# Mutating a minibinder against FlgN

The target is the FlgN protein from Planctomycetota.

Target sequence: MPTNPTTSPTESLANLVRQKRRLLEQLVMLGRRQREMIEAGEAASLLQLLGGKQQLITGLQILERGLDAFRKEDPDARQWSSPAQRAACKADADACNDLLAEVIDTEQAHERLMTDRRDDLAKRLHQAQSAHAASSAYKPHLRGQRPRPVAVVDVSAPLSESLDLSTSD

Starting minibinder: MTFEEFAKYFKENPDIAKDMLKWLESQKGYPPEVIEAMKNVVKGEDKDKVKKLPEDVKLLIRIIIAHGLLYLLLKRIFKNS

Computed backbone of the complex, before any changes:
Amino acid sequence: MPTNPTTSPTESLANLVRQKRRLLEQLVMLGRRQREMIEAGEAASLLQLLGGKQQLITGLQILERGLDAFRKEDPDARQWSSPAQRAACKADADACNDLLAEVIDTEQAHERLMTDRRDDLAKRLHQAQSAHAASSAYKPHLRGQRPRPVAVVDVSAPLSESLDLSTSD
Amino acid sequence: MTFEEFAKYFKENPDIAKDMLKWLESQKGYPPEVIEAMKNVVKGEDKDKVKKLPEDVKLLIRIIIAHGLLYLLLKRIFKNS
């Protein structure tokens, strides 16, 4: 069976475009899982997923550098080994464009979902700051004045704080 | 990535670190203490202060930095495509 025994420029291009398609497919899949993890509040798993996503994006950067040389060429001057090779490469390139649009849409959608995490972060930090401030205010170096009515209220507030979880919606 | 891995990455990629600091300055709705902590990670400063934050806050900070970094990297790739 006759085959091209060397890697021609069009074979190299087609291979790079196919690899780009594979990375974009993986990024789309990771984006769907990322949405699920954000919605479920699975922060540790999300961080691990983002590490994997970083590796895919680094690979995509390397592929884009390889493709830059081919972007300088006249596309109509390329010598394809067969019409089938050209058609397959075009199909892969078209798929990349569709996948890229989906990756971009997914990144934009994640910003809305991250707004809920920002609010949650602010609440958690406020809870930690309130606990720290209460402890510090009790210590002599932070107590500037004796809060007579506040001291009475302070005793009641810390004591009934077992119900603090109910102060919000 | 750990905070040390982020700091190493940004030290090795100062142009990205600069963009990351700009991105952090544009972010609204975060407590000032969180923004300061994230900036310190990007600059490679005050690692002990970040370690004193609550564990759930530290985890969320790492997620936010990772997200911002990946957003900037994707933006650069798409600009070139």

All structures and binding effects described here are computed predictions, not experimental measurements.

## Round 1: L59I+L60F

With L59I+L60F, the minibinder is expected to bind more strongly, and this becomes the working design. Both positions lie in the binder's helix 5. Leu59 touches target Ala43, Ala44 and Leu47, whereas Ile59 keeps only Ala43. Phe60, like the leucine before it, rests against target Leu121, and binder Tyr71 gains contact with target Glu107. A broad ring may cover Leu121 better, but this pair alone cannot tell us which mutation matters.

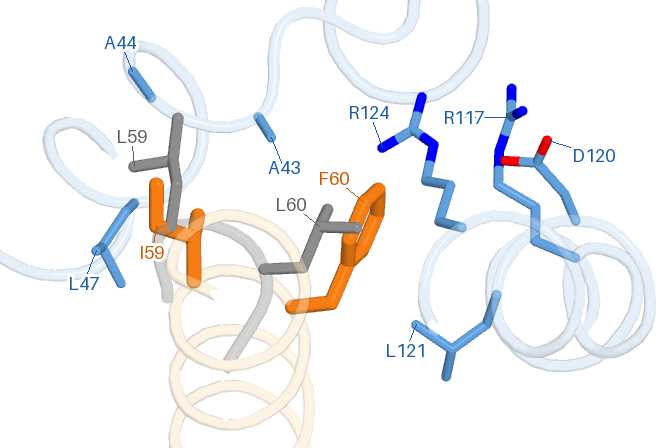
L59I+L60F near target Ala43, Leu47 and Leu121, with old side chains in gray, new ones in orange and target residues in blue. Dashes in these pictures mark polar contacts in a single prediction; the text counts only contacts that most of the models share.

## Round 2: G29S+I77L

G29S+I77L gives what is expected to be a weaker binder, so it is dropped. Loop residue Gly29 only grazes target Arg118, while Ser29 lies against it and makes a backbone hydrogen bond. In helix 5, Leu77 keeps isoleucine's target partners, Leu60, Gln61 and Glu64. Elsewhere, binder Tyr30 loses target Leu121, and binder Ser81 loses its hydrogen bond to target Lys20. Those losses may outweigh the new bond.

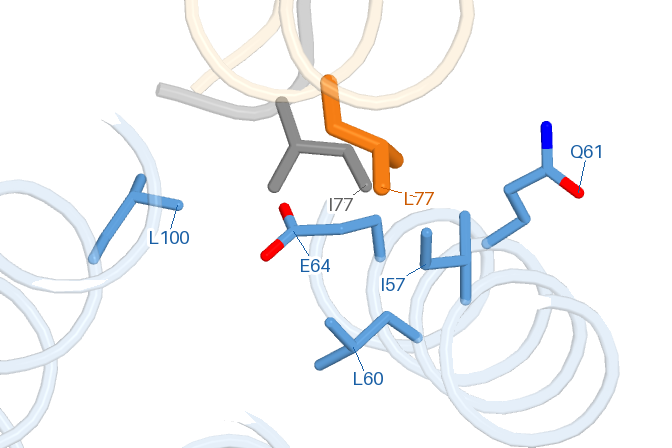
I77L beside target Leu60, Gln61 and Glu64.

## Round 3: W23Y+I63V

Predicted binding is about the same after W23Y+I63V, and neither mutation is kept. In helix 2, Tyr23 hydrogen-bonds to target Glu111, which Trp23 scarcely reaches. In helix 5, the smaller Val63 retains target Leu46 and Leu47 but gives up Ile63's contacts with Ala43, Leu50 and Met114. A polar gain may be offsetting a hydrophobic loss.

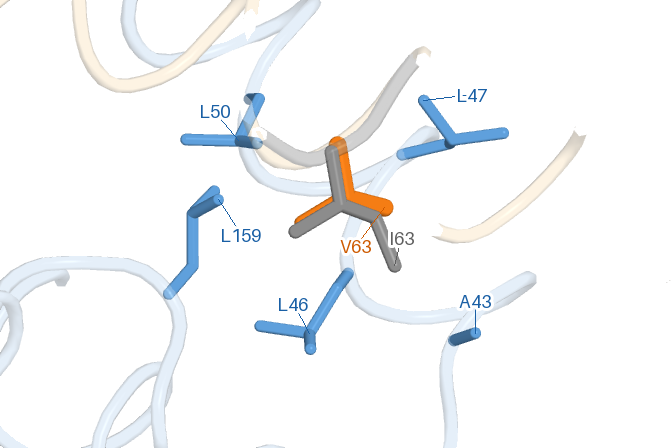
I63V near target Ala43, Leu46, Leu47 and Leu50, with the old binder laid onto the new pose.

## Round 4: K28T

K28T leaves the expected binding strength essentially unchanged and is set aside. Lys28, in a binder loop, has no lasting target contact, while Thr28 hydrogen-bonds to target Arg118 through its backbone. Such a bond needs no particular side chain, and it may add little because it replaces bonds to water.

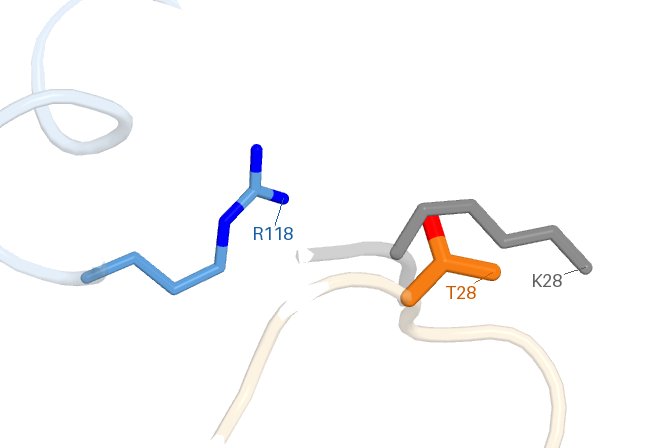
K28T beside target Arg118.

## Round 5: F60L

The reversion F60L is expected to make a weaker binder, so Phe60 stays. Leu60 touches target Arg117 as well as Leu121, phenylalanine's partner, so a wider set of neighbors need not mean a better fit. This single mutation supports a role for Phe60 in round 1, perhaps because its ring buries more nonpolar surface.

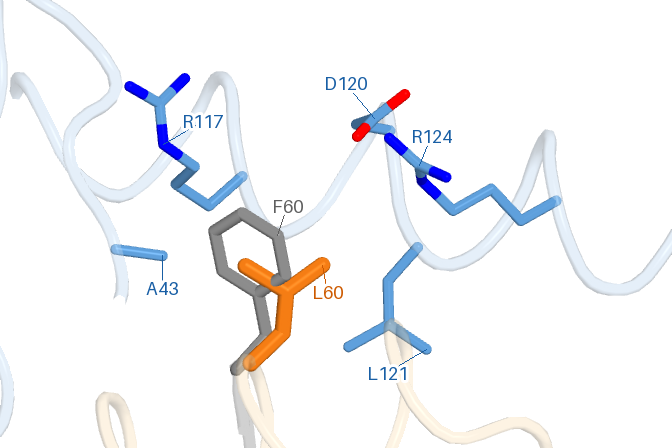
F60L near target Arg117 and Leu121.

## Round 6: F78M

For F78M, the prediction is a binder of similar strength, and the working design stands. Near the end of helix 5, methionine meets the same target residues as phenylalanine: Leu100, Ala101 and Ile104. The binder shifts, its Asn80 gaining a backbone hydrogen bond to target Arg71 and its Tyr71 leaving target Glu107. This patch apparently does not need an aromatic ring.

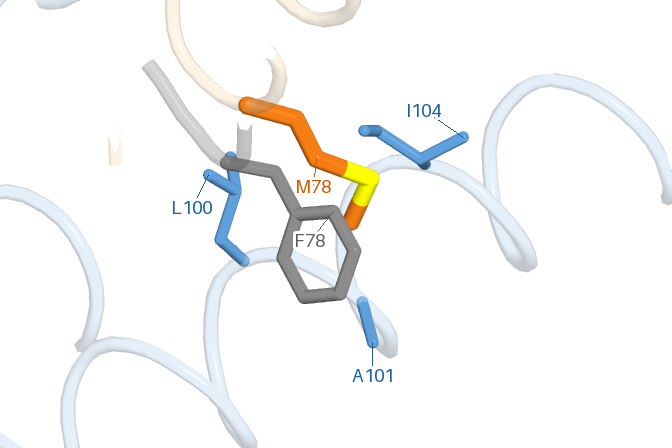
F78M against target Leu100, Ala101 and Ile104.

## Round 7: K49N

K49N makes no real difference to predicted binding and is not retained. Neither lysine nor asparagine at this helix 4 position holds a steady contact with the target. Binder Pro31 picks up target Leu121, without evident benefit.

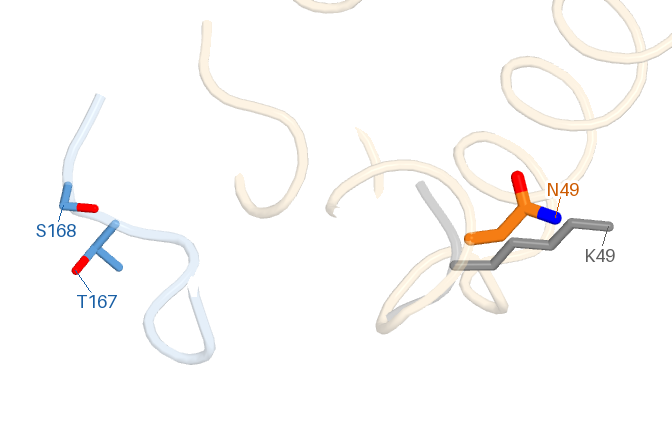
K49N, shown with target Thr167 and Ser168.

## Round 8: R62Q+I77E

A much weaker binder is expected from R62Q+I77E, which is discarded. In helix 5, Gln62 preserves arginine's contact with target Leu47. Glu77 still touches target Leu60 and Glu64 but loses Gln61, and binder Tyr71 loses target Glu107. The new carboxylate sits beside a hydrophobic leucine and close to Glu64's negative charge. Repulsion is a plausible cause, although R62Q may contribute.

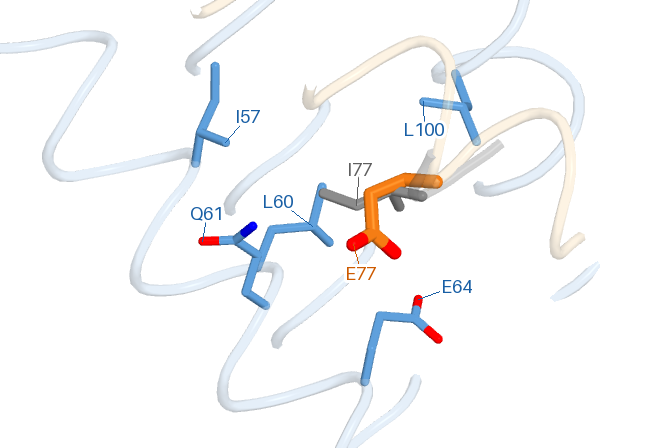
I77E near target Leu60, Gln61 and Glu64.

## Round 9: P31E+F60Y

The P31E+F60Y variant is expected to bind about as well as the working design, which it does not replace. In the loop, Glu31 keeps proline's contact with target Ala122. Tyr60 retains target Leu121, adds Ala43 and Arg117, and hydrogen-bonds to that arginine. Another aromatic ring seems acceptable here, though any gain from it could be masked by the loss of the rigid proline.

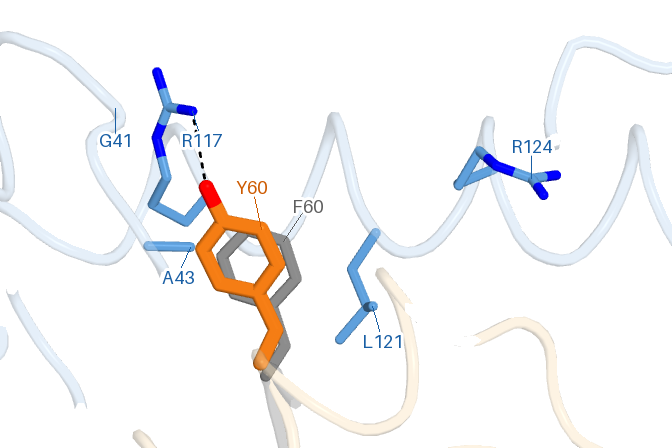
F60Y among target Ala43, Arg117 and Leu121.

## Round 10: D46S+R62G

D46S+R62G is expected to be a far weaker binder and is rejected. Binder loop position 46 has no steady target contact with either residue. Gly62 loses arginine's contact with target Leu47 and only brushes Leu50. The binder moves: its Phe6 and Tyr9 find target Gln54, Thr58 and Gln61, but its Ile63 leaves target Ala43 and Leu47, and its Tyr30 leaves target Leu121. Glycine removes a side chain and tends to destabilize helices, making it the likelier cause, though it is not tested alone.

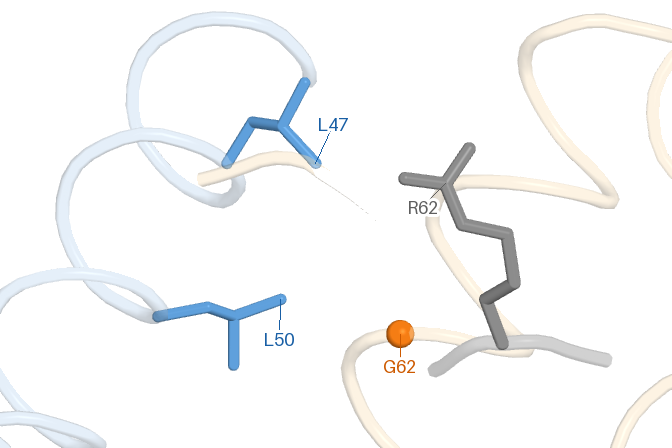
R62G near target Leu47 and Leu50.

## Round 11: P54R

Expected binding falls sharply with P54R, so proline stays. Pro54, in the loop before helix 5, touches target Ala128, while Arg54 meets Leu125 instead. The binder repositions and gains contacts with target Leu47, Met114 and His132. However, binder Tyr30, Pro31 and Glu33 lose target Leu121, Ala122 and Leu125, respectively. Compact, rigid proline probably helps seat this whole region against the target helix.

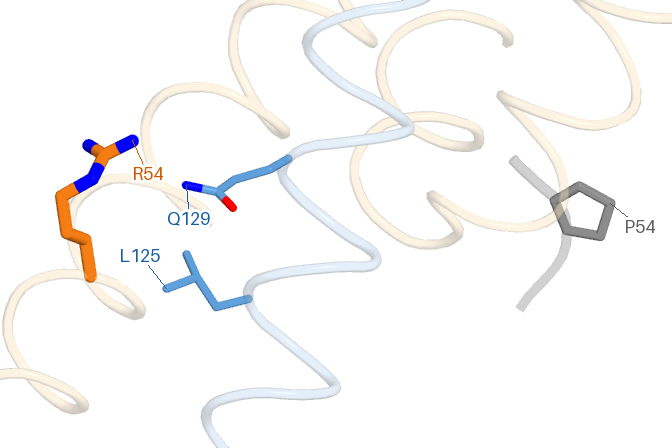
P54R near target Leu125 and Gln129, with the old binder laid onto the new pose.

## Round 12: V34I

V34I is expected to be neither a stronger nor a weaker binder, and it is not adopted. In helix 3, isoleucine keeps valine's contact with target Leu121 and extends to Leu125. Binder Val57 meanwhile loses Leu125, so coverage seems merely to pass between neighbors.

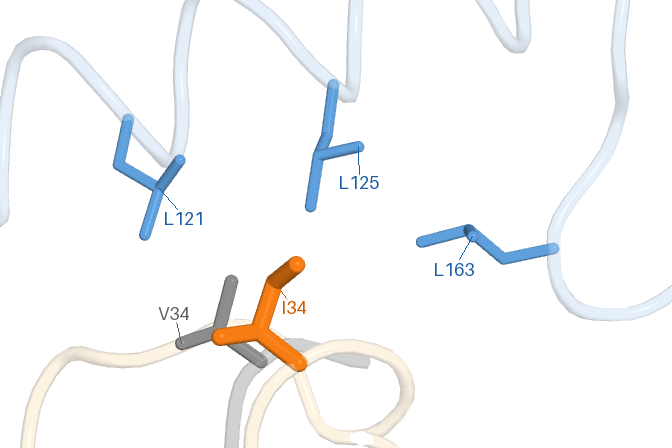
V34I against target Leu121 and Leu125.

## Round 13: L70I+F78K

L70I+F78K is expected to yield a stronger binder and becomes the working design. In helix 5, Ile70 keeps leucine's target partners, Lys53, Gln54 and Ile57, and adds Leu50 and Glu107. Lys78 retains target Leu100 and Ile104 but not Ala101. Binder Leu74 trades target Glu107 for Ile104, and binder Tyr71 also leaves Glu107.

Isoleucine's branching may suit its site better, while lysine can lay its hydrocarbon stem on nonpolar residues and leave its charge in water. Neither mutation can be credited separately.

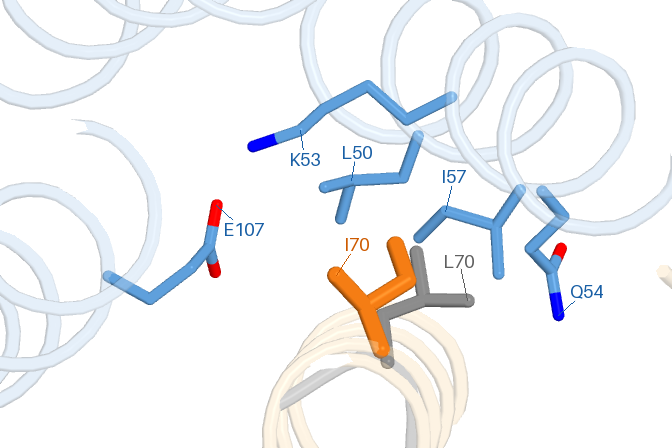
L70I among target Leu50, Lys53, Gln54, Ile57 and Glu107.

## Round 14: I59F

With I59F, the design is expected to be a weaker binder, so Ile59 remains. Phenylalanine keeps target Ala43 and reaches Leu47, as the original leucine did. These contacts do not explain the decline, though the ring may be too bulky to sit comfortably here.

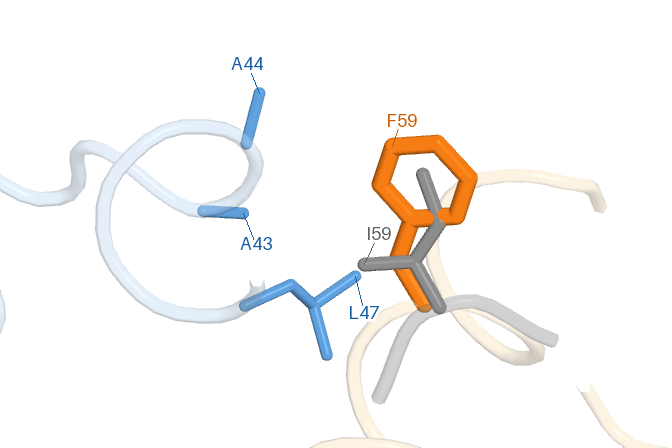
I59F beside target Ala43, Ala44 and Leu47.

## Round 15: R62K

R62K produces what is expected to be a stronger binder, and it joins the working design. Both side chains lie against target Leu47 and carry a positive charge. The new contacts appear farther along helix 5, where binder His67 meets target His110 and binder Tyr71 regains target Glu107. The slimmer tip of lysine may let the helix settle more favorably.

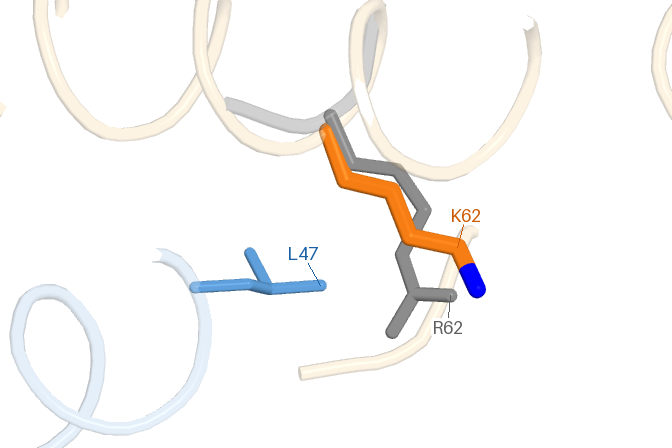
R62K against target Leu47.

## Round 16: V34M

Predicted strength holds level with V34M, and Val34 is kept. Methionine touches target Leu121 just as valine does, while binder Val57 loses that contact. As with isoleucine, extra bulk here appears to displace a neighbor without adding much.

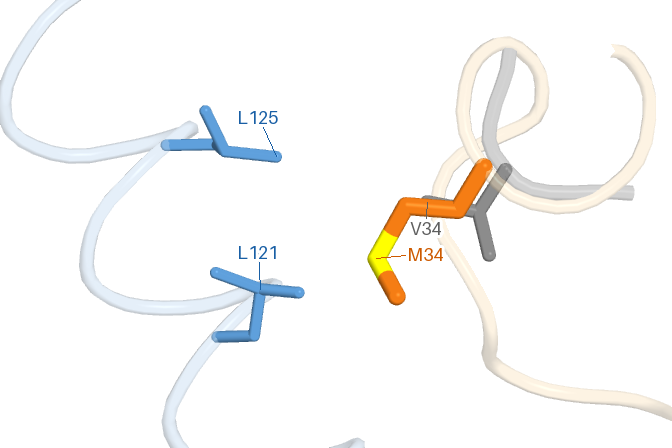
V34M near target Leu121 and Leu125.

## Round 17: F60L+K62R

Together, F60L+K62R are expected to give a weaker binder, and both are left out. Phe60 by now spans target Met114, Arg117 and Leu121, whereas Leu60 reaches only Leu121. Arg62 keeps target Leu47. Binder His67 loses target His110, although binder Tyr71 gains a hydrogen bond to target Gln108. The result agrees with the single mutations in rounds 5 and 15.

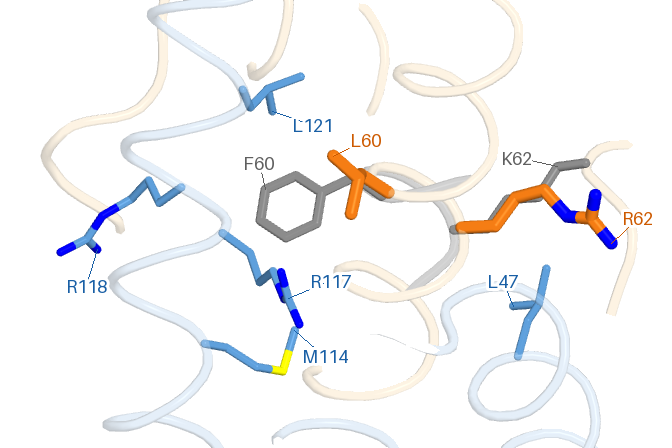
F60L+K62R near target Leu47, Met114, Arg117 and Leu121.

## The final design

The best design overall comes from round 15 and carries L59I+L60F+R62K+L70I+F78K. It is expected to be a much stronger binder than the starting sequence, and its interface is modelled with confidence.

Final sequence: MTFEEFAKYFKENPDIAKDMLKWLESQKGYPPEVIEAMKNVVKGEDKDKVKKLPEDVKIFIKIIIAHGLIYLLLKRIKKNS

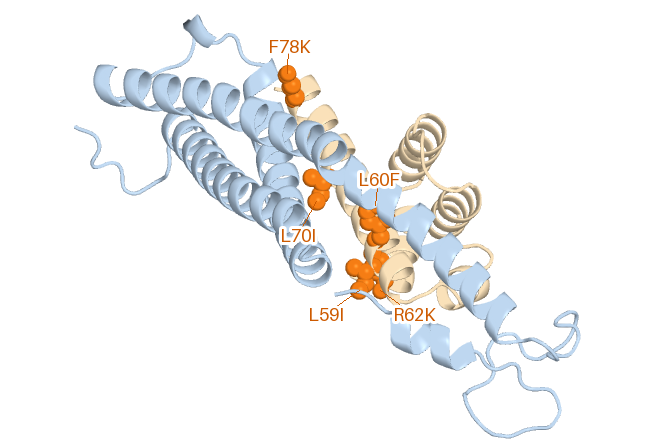
The whole final complex, with the target pale blue, the binder pale orange and side chains that differ from the start as orange spheres.

## What FlgN wants from a binder

The predictions favor a long, largely hydrophobic helix face, supplied here by binder helix 5. Position 60 does best with an aromatic ring over target Met114, Arg117 and Leu121. Aliphatic binder residues Ile59, Ile63, Ile70, Leu74 and Ile77 cover a strip running from target Ala43 through Leu50 and Ile57 to Leu60 and Ile104. Lysine is preferred to arginine at binder position 62, beside target Leu47. Position 78 accepts varied side chains with enough hydrocarbon to reach target Leu100 and Ile104.

Around target Arg118 to Leu125, the predictions favor keeping binder Pro54 and the contacts made by binder Tyr30, Pro31, Glu33, Val34 and Val57. The final model also has a salt bridge from binder Asp56 to target Arg124, and hydrogen bonds from binder His67 to target Glu107 and Glu111, though neither binder residue is varied.

The predictions argue against leucine at binder position 60, phenylalanine at 59 and arginine at 54. Glycine at 62 and a negative charge at 77, near target Glu64, also look risky, on the evidence of paired mutations. Enlarging binder Val34 or adding a hydrogen bond at the edge brings no predicted gain in these rounds.